User: How can a binder cover a patch of leucine, isoleucine and alanine while also satisfying the charged and polar groups around it? That is the problem at this site on a TrkA domain protein from Halorubraceae.

Target sequence: MPLEIRERELPGVGVRYEVDLTAEESIATVIHNSGRRDLYHRTDPSRDYERVAELSDSQARALGLLLVGAYYQPVPTRVGDVTPTDEHTKWYQIGVDAPAAGQTIGEIDIESLNGAAILAVVRSGERTANPPDEFTLEVDDQLVVIGDQIAHGELGELLHGPE

Starting minibinder: PKFLIVNIRSEDEDMPNKVILTLAENGFNLSDYEFKVFPFGPKDGGKIHDQLVVVVTKDKKEAEKLKKVLEKSFDPKIVRVKIV

Structure prediction before any mutation:
Amino acid sequence: MPLEIRERELPGVGVRYEVDLTAEESIATVIHNSGRRDLYHRTDPSRDYERVAELSDSQARALGLLLVGAYYQPVPTRVGDVTPTDEHTKWYQIGVDAPAAGQTIGEIDIESLNGAAILAVVRSGERTANPPDEFTLEVDDQLVVIGDQIAHGELGELLHGPE
Amino acid sequence: PKFLIVNIRSEDEDMPNKVILTLAENGFNLSDYEFKVFPFGPKDGGKIHDQLVVVVTKDKKEAEKLKKVLEKSFDPKIVRVKIV
Repeated sequence: MPLEIRERELPGVGVRYEVDLTAEESIATVIHNSGRRDLYHRTDPSRDYERVAELSDSQARALGLLLVGAYYQPVPTRVGDVTPTDEHTKWYQIGVDAPAAGQTIGEIDIESLNGAAILAVVRSGERTANPPDEFTLEVDDQLVVIGDQIAHGELGELLHGPE
Repeated sequence: PKFLIVNIRSEDEDMPNKVILTLAENGFNLSDYEFKVFPFGPKDGGKIHDQLVVVVTKDKKEAEKLKKVLEKSFDPKIVRVKIV
């Protein structure tokens, strides 16, 4: 069933959007020309909206990502930064004895062999997102790798080196 | 699981949200997936954001469905999609 969104321009202010969640409950937002948002909620159509929150433009964008189920993933900007790991995301630092040192991403081919991918490389404080297959890995590169638990279990020696 | 890796290069830092909402608008239940957003900013004085959205899916068939929708919906110069 399509969601009905009602739009009304507010001259000099911005635009108001309104959506019914149920027969009785509605959410409205005013997006101001400045980028500020006011968020309203109503649980009875016979009553006035109550303002729930005031959001800056950046706060509204962050809330939008949370509402759609996205997670913000911080990426270290230099060697030694602490970054959370999760079930599929792990950080590696290329060790001096790692077989991957001196090889390109395409040569180690962890996508075909392990079902994993290098999402970013940090080298001397510089971040390369989605590095190409021709990117040559060097000792002390810090890698963000996505993969399942089996892939990560297999990648440590290749990327990090022997204990 | 299979990972859908969505590389986004544009001046619009809101593209990750637009990608995820496009999936919802095309009938995918967002609760079936885990999304990871890497909001890399522009390099030194540039305007181009180089962002990633990773979608964790249960298998390749599901990942291919998502990939087809995103490739149809977005300019390939801005949004590139691969399955891992």

Advisor: The starting design sets Phe3, Ile5, Leu52 and Val54 against the patch around target Leu119 and Ile146, while its Lys36 and Lys82 pair with target Asp86 and Glu111. All structures and outcomes here are predictions, with no binding measurements behind them. Each design mutates the parent, meaning the best binder so far.

User: What does H49F+Q51Y+V56I+V81F do?

Advisor: It is computed to be unfavorable. Binder Ile56 meets target His88 as valine does, the new tyrosine only grazes target Tyr72, and neither phenylalanine finds a steady partner. Binder Lys36 and Val84 lose contact with target Ile146 and Glu111, which may be the cost.

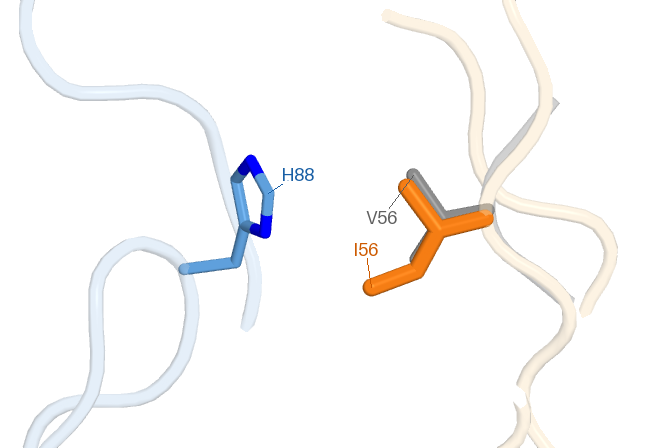
V56I beside target His88, with the old side chain gray, the new one orange and target residues blue. Here and below, any dashes link polar atoms that lie close in one sampled model; the text counts only contacts that most of the models share.

User: And F3W+N7S?

Advisor: This pair is also computed to be unfavorable. Tryptophan keeps the phenylalanine's contacts and hydrogen-bonds to the backbone of target Gly115, while serine trades packing for a hydrogen bond with target Asn130. Those bonds may not repay losses elsewhere, including binder Val54 against target Ile146.

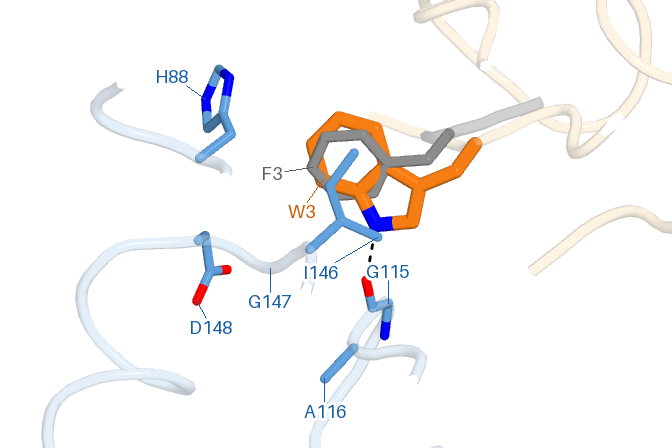
F3W among target His88, Gly115 and Ile146.

User: What about F3M+I5L+L21E+F35L?

Advisor: The computed effect is strongly unfavorable. No reliable complex emerges, so the new contacts are unknown. The parent's Phe3, Ile5 and Phe35 cover target Ile146, Leu119 and Ala70, and reshaping them together plausibly spoils the fit.

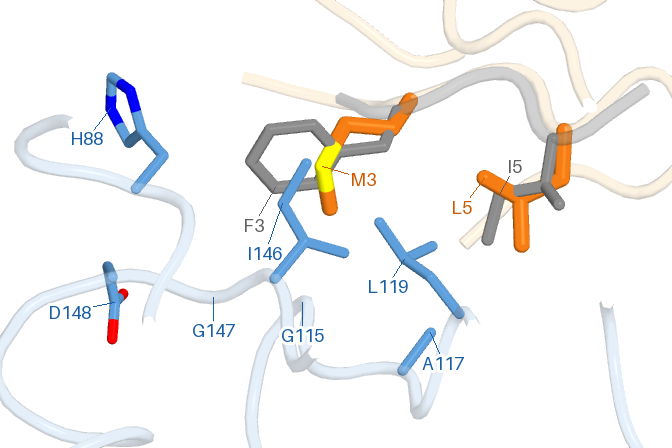
F3M+I5L with target His88, Leu119 and Ile146.

User: How does N7Q+N17D+H49F+L52N fare?

Advisor: It is computed to be favorable and becomes the parent. Binder residue 17, previously just brushing target Leu65, now rests against target Arg61 and Leu65 and hydrogen-bonds to target Tyr72. Binder Gln7 and Asn52 keep their predecessors' contacts and add hydrogen bonds to target Asn130, while binder Phe49 has no steady partner. Amides both donate and accept hydrogen bonds, which may suit this polar edge, but no mutation can be credited alone.

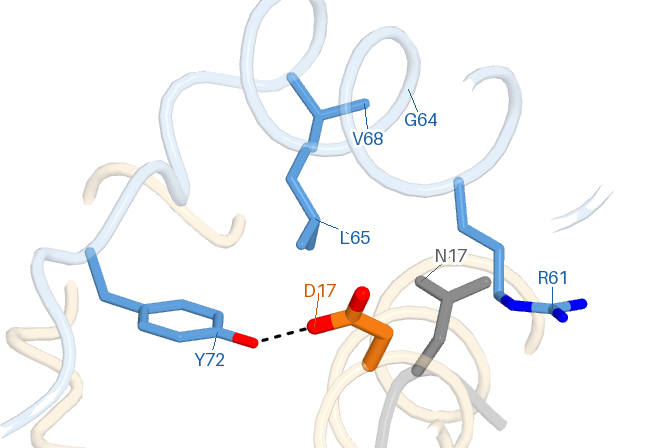
N17D near target Arg61, Leu65 and Tyr72.

User: What happens with D50E+Q51L?

Advisor: It is computed to be strongly unfavorable, and the binder cannot be placed with confidence. The parent's Asp50 skims target Ala129, and its Gln51 bonds to target Asn130 through backbone atoms that leucine also has. These contacts do not explain so large an effect.

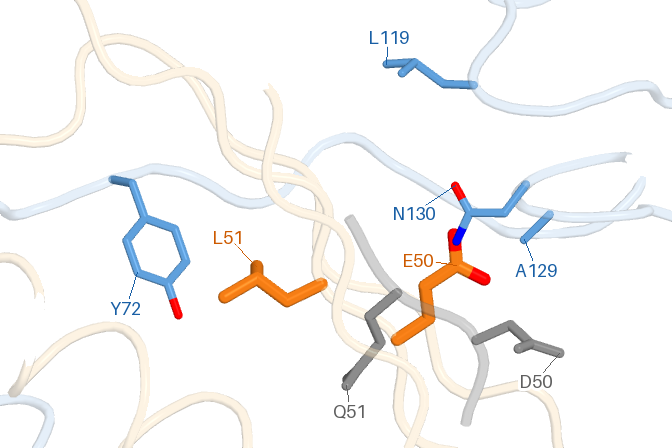
D50E+Q51L laid onto the parent's pose, near target Ala129 and Asn130.

User: And K18L+F40D+N52F+V84L?

Advisor: This design is computed to be strongly unfavorable too. Binder Asp40 forms a salt bridge with target Arg127 but gives up the ring's broad packing. Binder Phe52 loses the hydrogen bond to target Asn130, binder Leu18 leaves target Arg61, and binder Leu84 exchanges target Glu111 for Ile146. The new charge pair apparently cannot compensate.

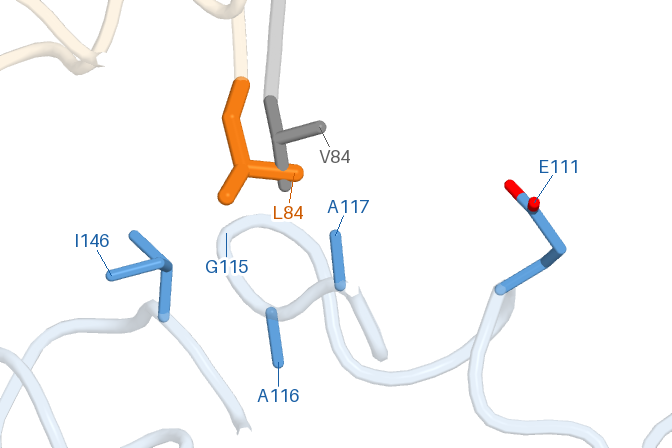
V84L beside target Glu111, Ala117 and Ile146.

User: What does F3E+K82S give?

Advisor: A strongly unfavorable computed result, with no dependable pose. It puts a charge where the parent's Phe3 covers target His88 and Ile146, and removes the lysine that pairs with target Glu111. Either could be costly.

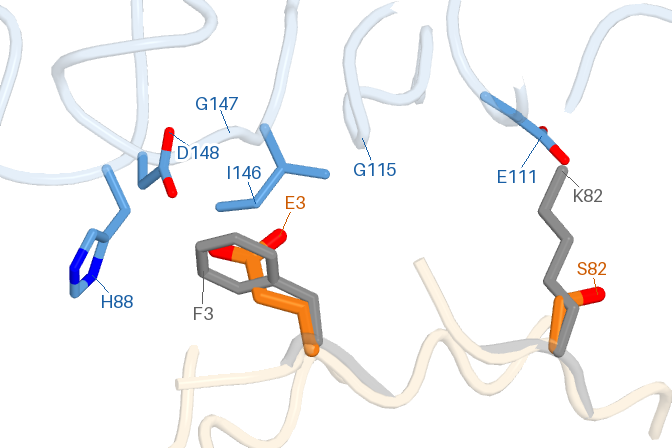
F3E+K82S laid onto the parent's pose, with target His88, Glu111 and Ile146.

User: How about F35V+F38S?

Advisor: It is computed to be neutral, so the parent stays. Valine loosens the contact with target Ala70, and serine touches target Tyr72 in place of the patch around target Leu119 and Val144. Either these rings are dispensable, or gains such as a salt bridge from binder Asp17 to target Arg61 offset their loss.

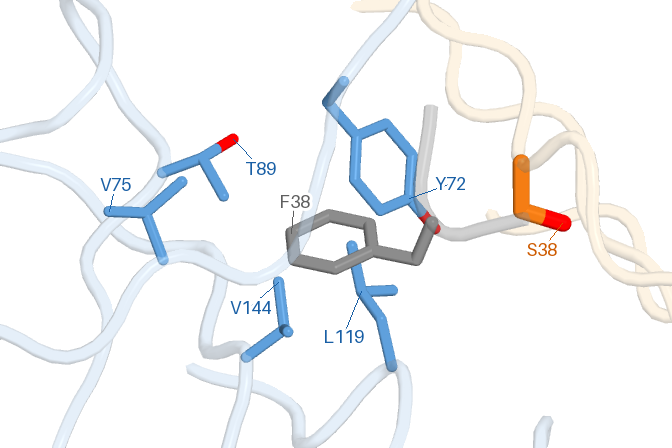
F38S with target Tyr72, Leu119 and Val144.

User: And Q7M+K18S?

Advisor: The computed effect is again neutral. Methionine stays against target Asn130 without the hydrogen bond, while serine largely withdraws from target Arg61, removing both packing and a close pairing of positive charges. These changes may cancel.

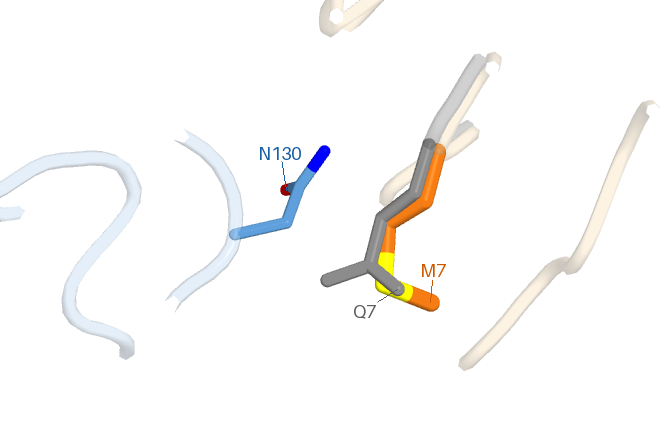
Q7M next to target Asn130.

User: What about F3L+V84A?

Advisor: The pair is computed to be strongly unfavorable. Leucine no longer reaches target Asp148, alanine loses target Glu111 and Ala117, and binder Ile5 comes away from target Leu119. The smaller side chains probably leave this surface underfilled.

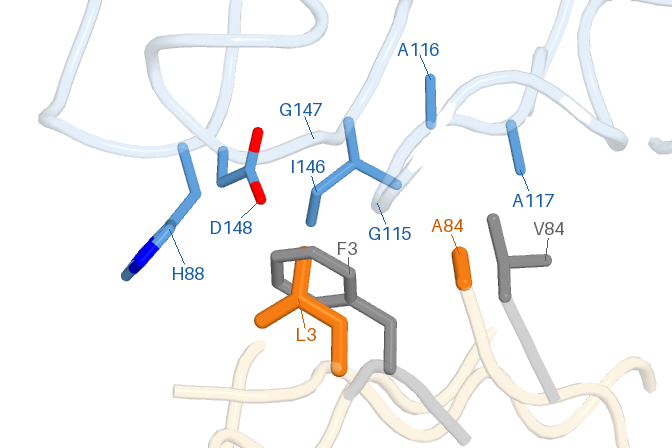
F3L+V84A with target His88, Ala117 and Asp148.

User: How does F3L+I20K+P39A+Q51Y compare?

Advisor: It too is computed to be strongly unfavorable. Binder Leu3 again misses target Asp148, binder Ala39 loses target Pro74 and Thr77, and binder Tyr51 lacks the backbone bond to target Asn130. Binder Lys20 gives up target Tyr72 and bonds to the backbone of target Ala70, seemingly too little in return.

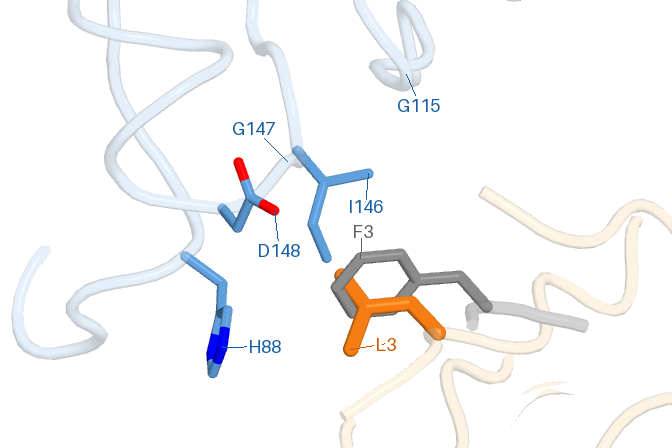
F3L beside target His88, Ile146 and Asp148.

User: What does F38N+G41R do?

Advisor: It is computed to make little difference. Asparagine keeps only a glancing contact with target Leu119, and arginine finds no steady partner where glycine brushes target Arg127. This again suggests that binder position 38 needs no ring.

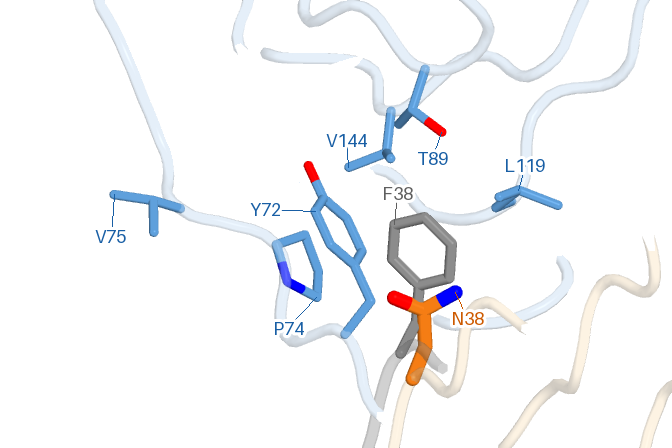
F38N near target Val75, Leu119 and Val144.

User: And D17Y+N52Y?

Advisor: Together they are computed to be strongly unfavorable. Binder Tyr17 lies against target Gly64 and Val68, abandoning the aspartate's contacts with target Arg61, Leu65 and Tyr72. Binder Tyr52 still meets target Leu119 and hydrogen-bonds to the target backbone. The added bulk may displace the binder's helix.

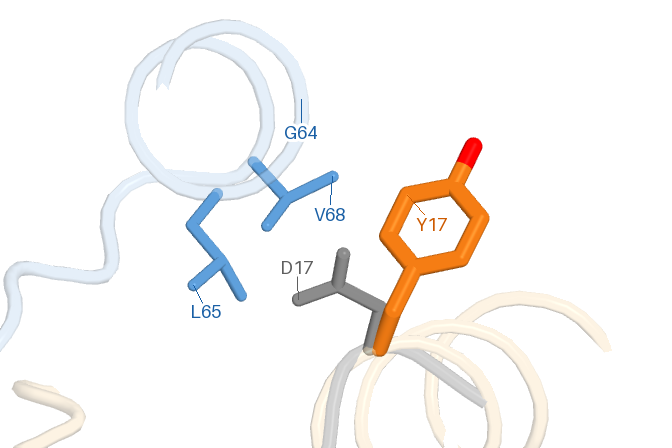
D17Y with target Gly64, Leu65 and Val68, the parent laid onto the new pose.

User: What happens with L21A+E34I?

Advisor: The outcome is computed to be neutral. Alanine loses the leucine's contacts with target Arg61 and Leu65, and isoleucine drops a faint contact with target His88. The contacts do not show why the lost packing is tolerated.

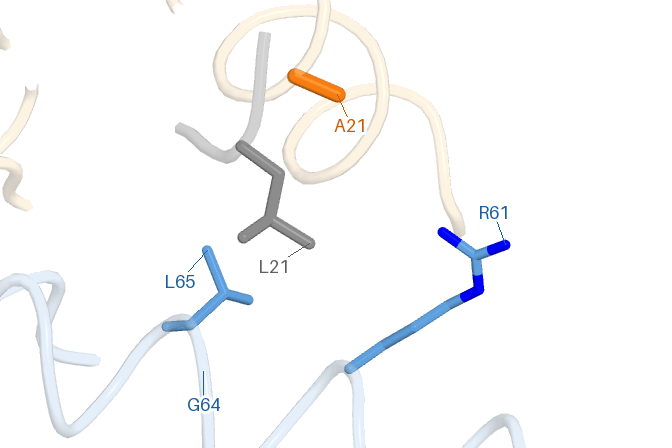
L21A facing target Arg61 and Leu65.

User: How about F38L+V81F?

Advisor: This design is computed to be favorable and becomes the parent. Leucine keeps the nonpolar contacts with target Leu119 and Val144 while releasing target Val75 and Thr89, and binder Lys43 gains a hydrogen bond to the backbone of target Arg127. Binder residue 81 has no steady target contact before or after, though it could act through the fold. The two contributions cannot be separated.

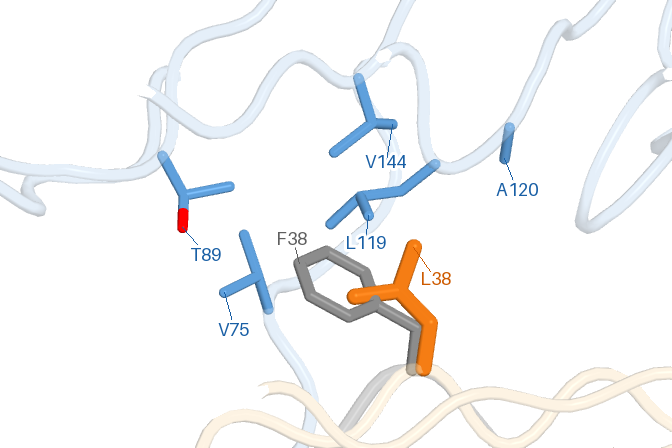
F38L among target Val75, Thr89, Leu119 and Val144.

User: And F35V+K82H?

Advisor: It is computed to be unfavorable. Histidine hydrogen-bonds to target Glu111 but loses the salt bridge, and valine leaves target Ala70 to graze target Tyr71. Because F35V also appears in a neutral design, the lost charge is the likelier cause, though the backgrounds differ.

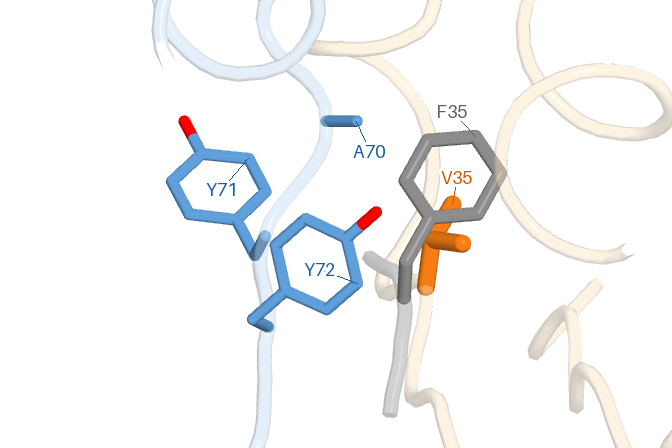
F35V near target Ala70 and Tyr71.

User: What does L21A+Q51Y give?

Advisor: The computed effect is unfavorable. Alanine again lets go of target Arg61 and Leu65, tyrosine loses the backbone bond to target Asn130, and binder Leu38 and Val54 separate from target Leu119. L21A is tolerated alongside E34I, so suspicion falls on Q51Y.

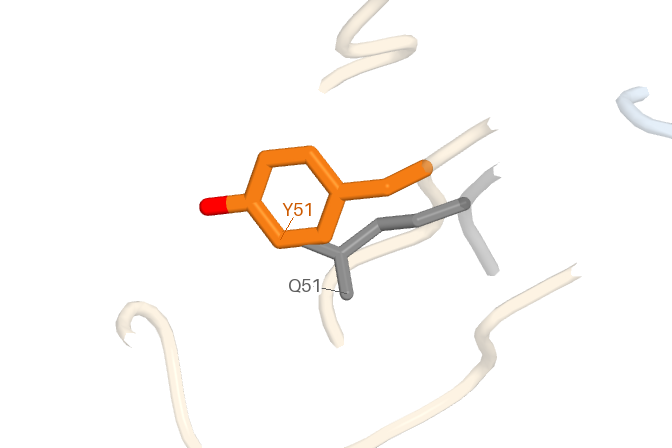
Q51Y, with no target residue close enough to be drawn.

User: What about F3L+V54F?

Advisor: It is computed to be strongly unfavorable, and the pose shifts. Binder Leu3 retains only target Ile146, binder Phe54 swaps that residue for target Pro84, and binder Lys36 loses its salt bridge to target Asp86. A ring in place of the compact valine may push the surfaces out of register.

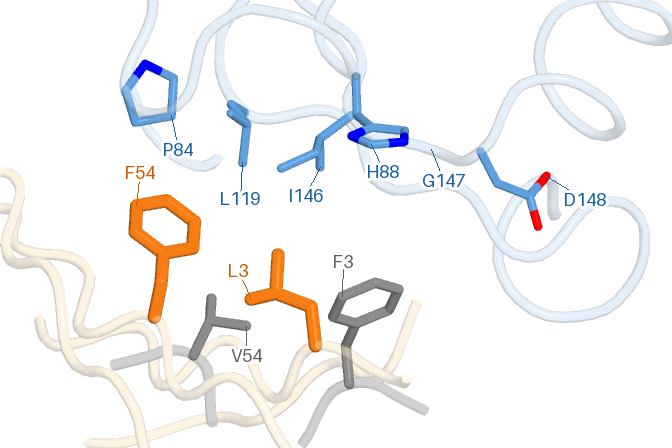
F3L+V54F with target Pro84, Leu119 and Ile146.

User: Which design is best overall, and what does this target want?

Advisor: The best carries N7Q+N17D+H49F+L52N and F38L+V81F, and is computed to be far more favorable than the start, with a confidently predicted interface.

Its sequence: PKFLIVQIRSEDEDMPDKVILTLAENGFNLSDYEFKVLPFGPKDGGKIFDQNVVVVTKDKKEAEKLKKVLEKSFDPKIVRFKIV

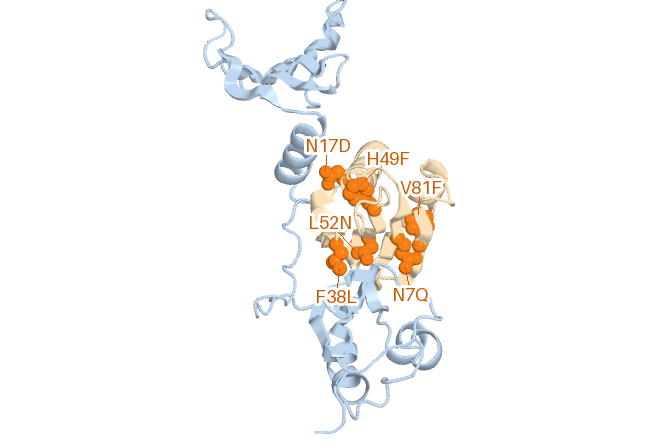
The final complex, with the target pale blue, the binder pale orange and side chains that differ from the start as orange spheres.

The predictions favor a closely fitted nonpolar center: binder Phe3 across target His88 and Ile146 through Asp148, and the binder's aliphatic Ile5, Leu38 and Val54 around target Leu119. On the flanks, they favor binder Phe40 against target Ala120 and Arg127, and binder Val84 beside target Ala117.

At the rim they favor complementary polar groups: binder Lys36 and Lys82 opposite target Asp86 and Glu111, binder Asp17 near target Arg61, and binder Asn52 and the backbone of binder Gln51 bonding to target Asn130.

Binder positions 7 and 38 accept varied side chains. The predictions argue against replacing the binder's Phe3, Gln51, Lys82 or Val84, or putting aromatic rings at its positions 17, 52 or 54. Since every design combines mutations, these preferences remain inferences.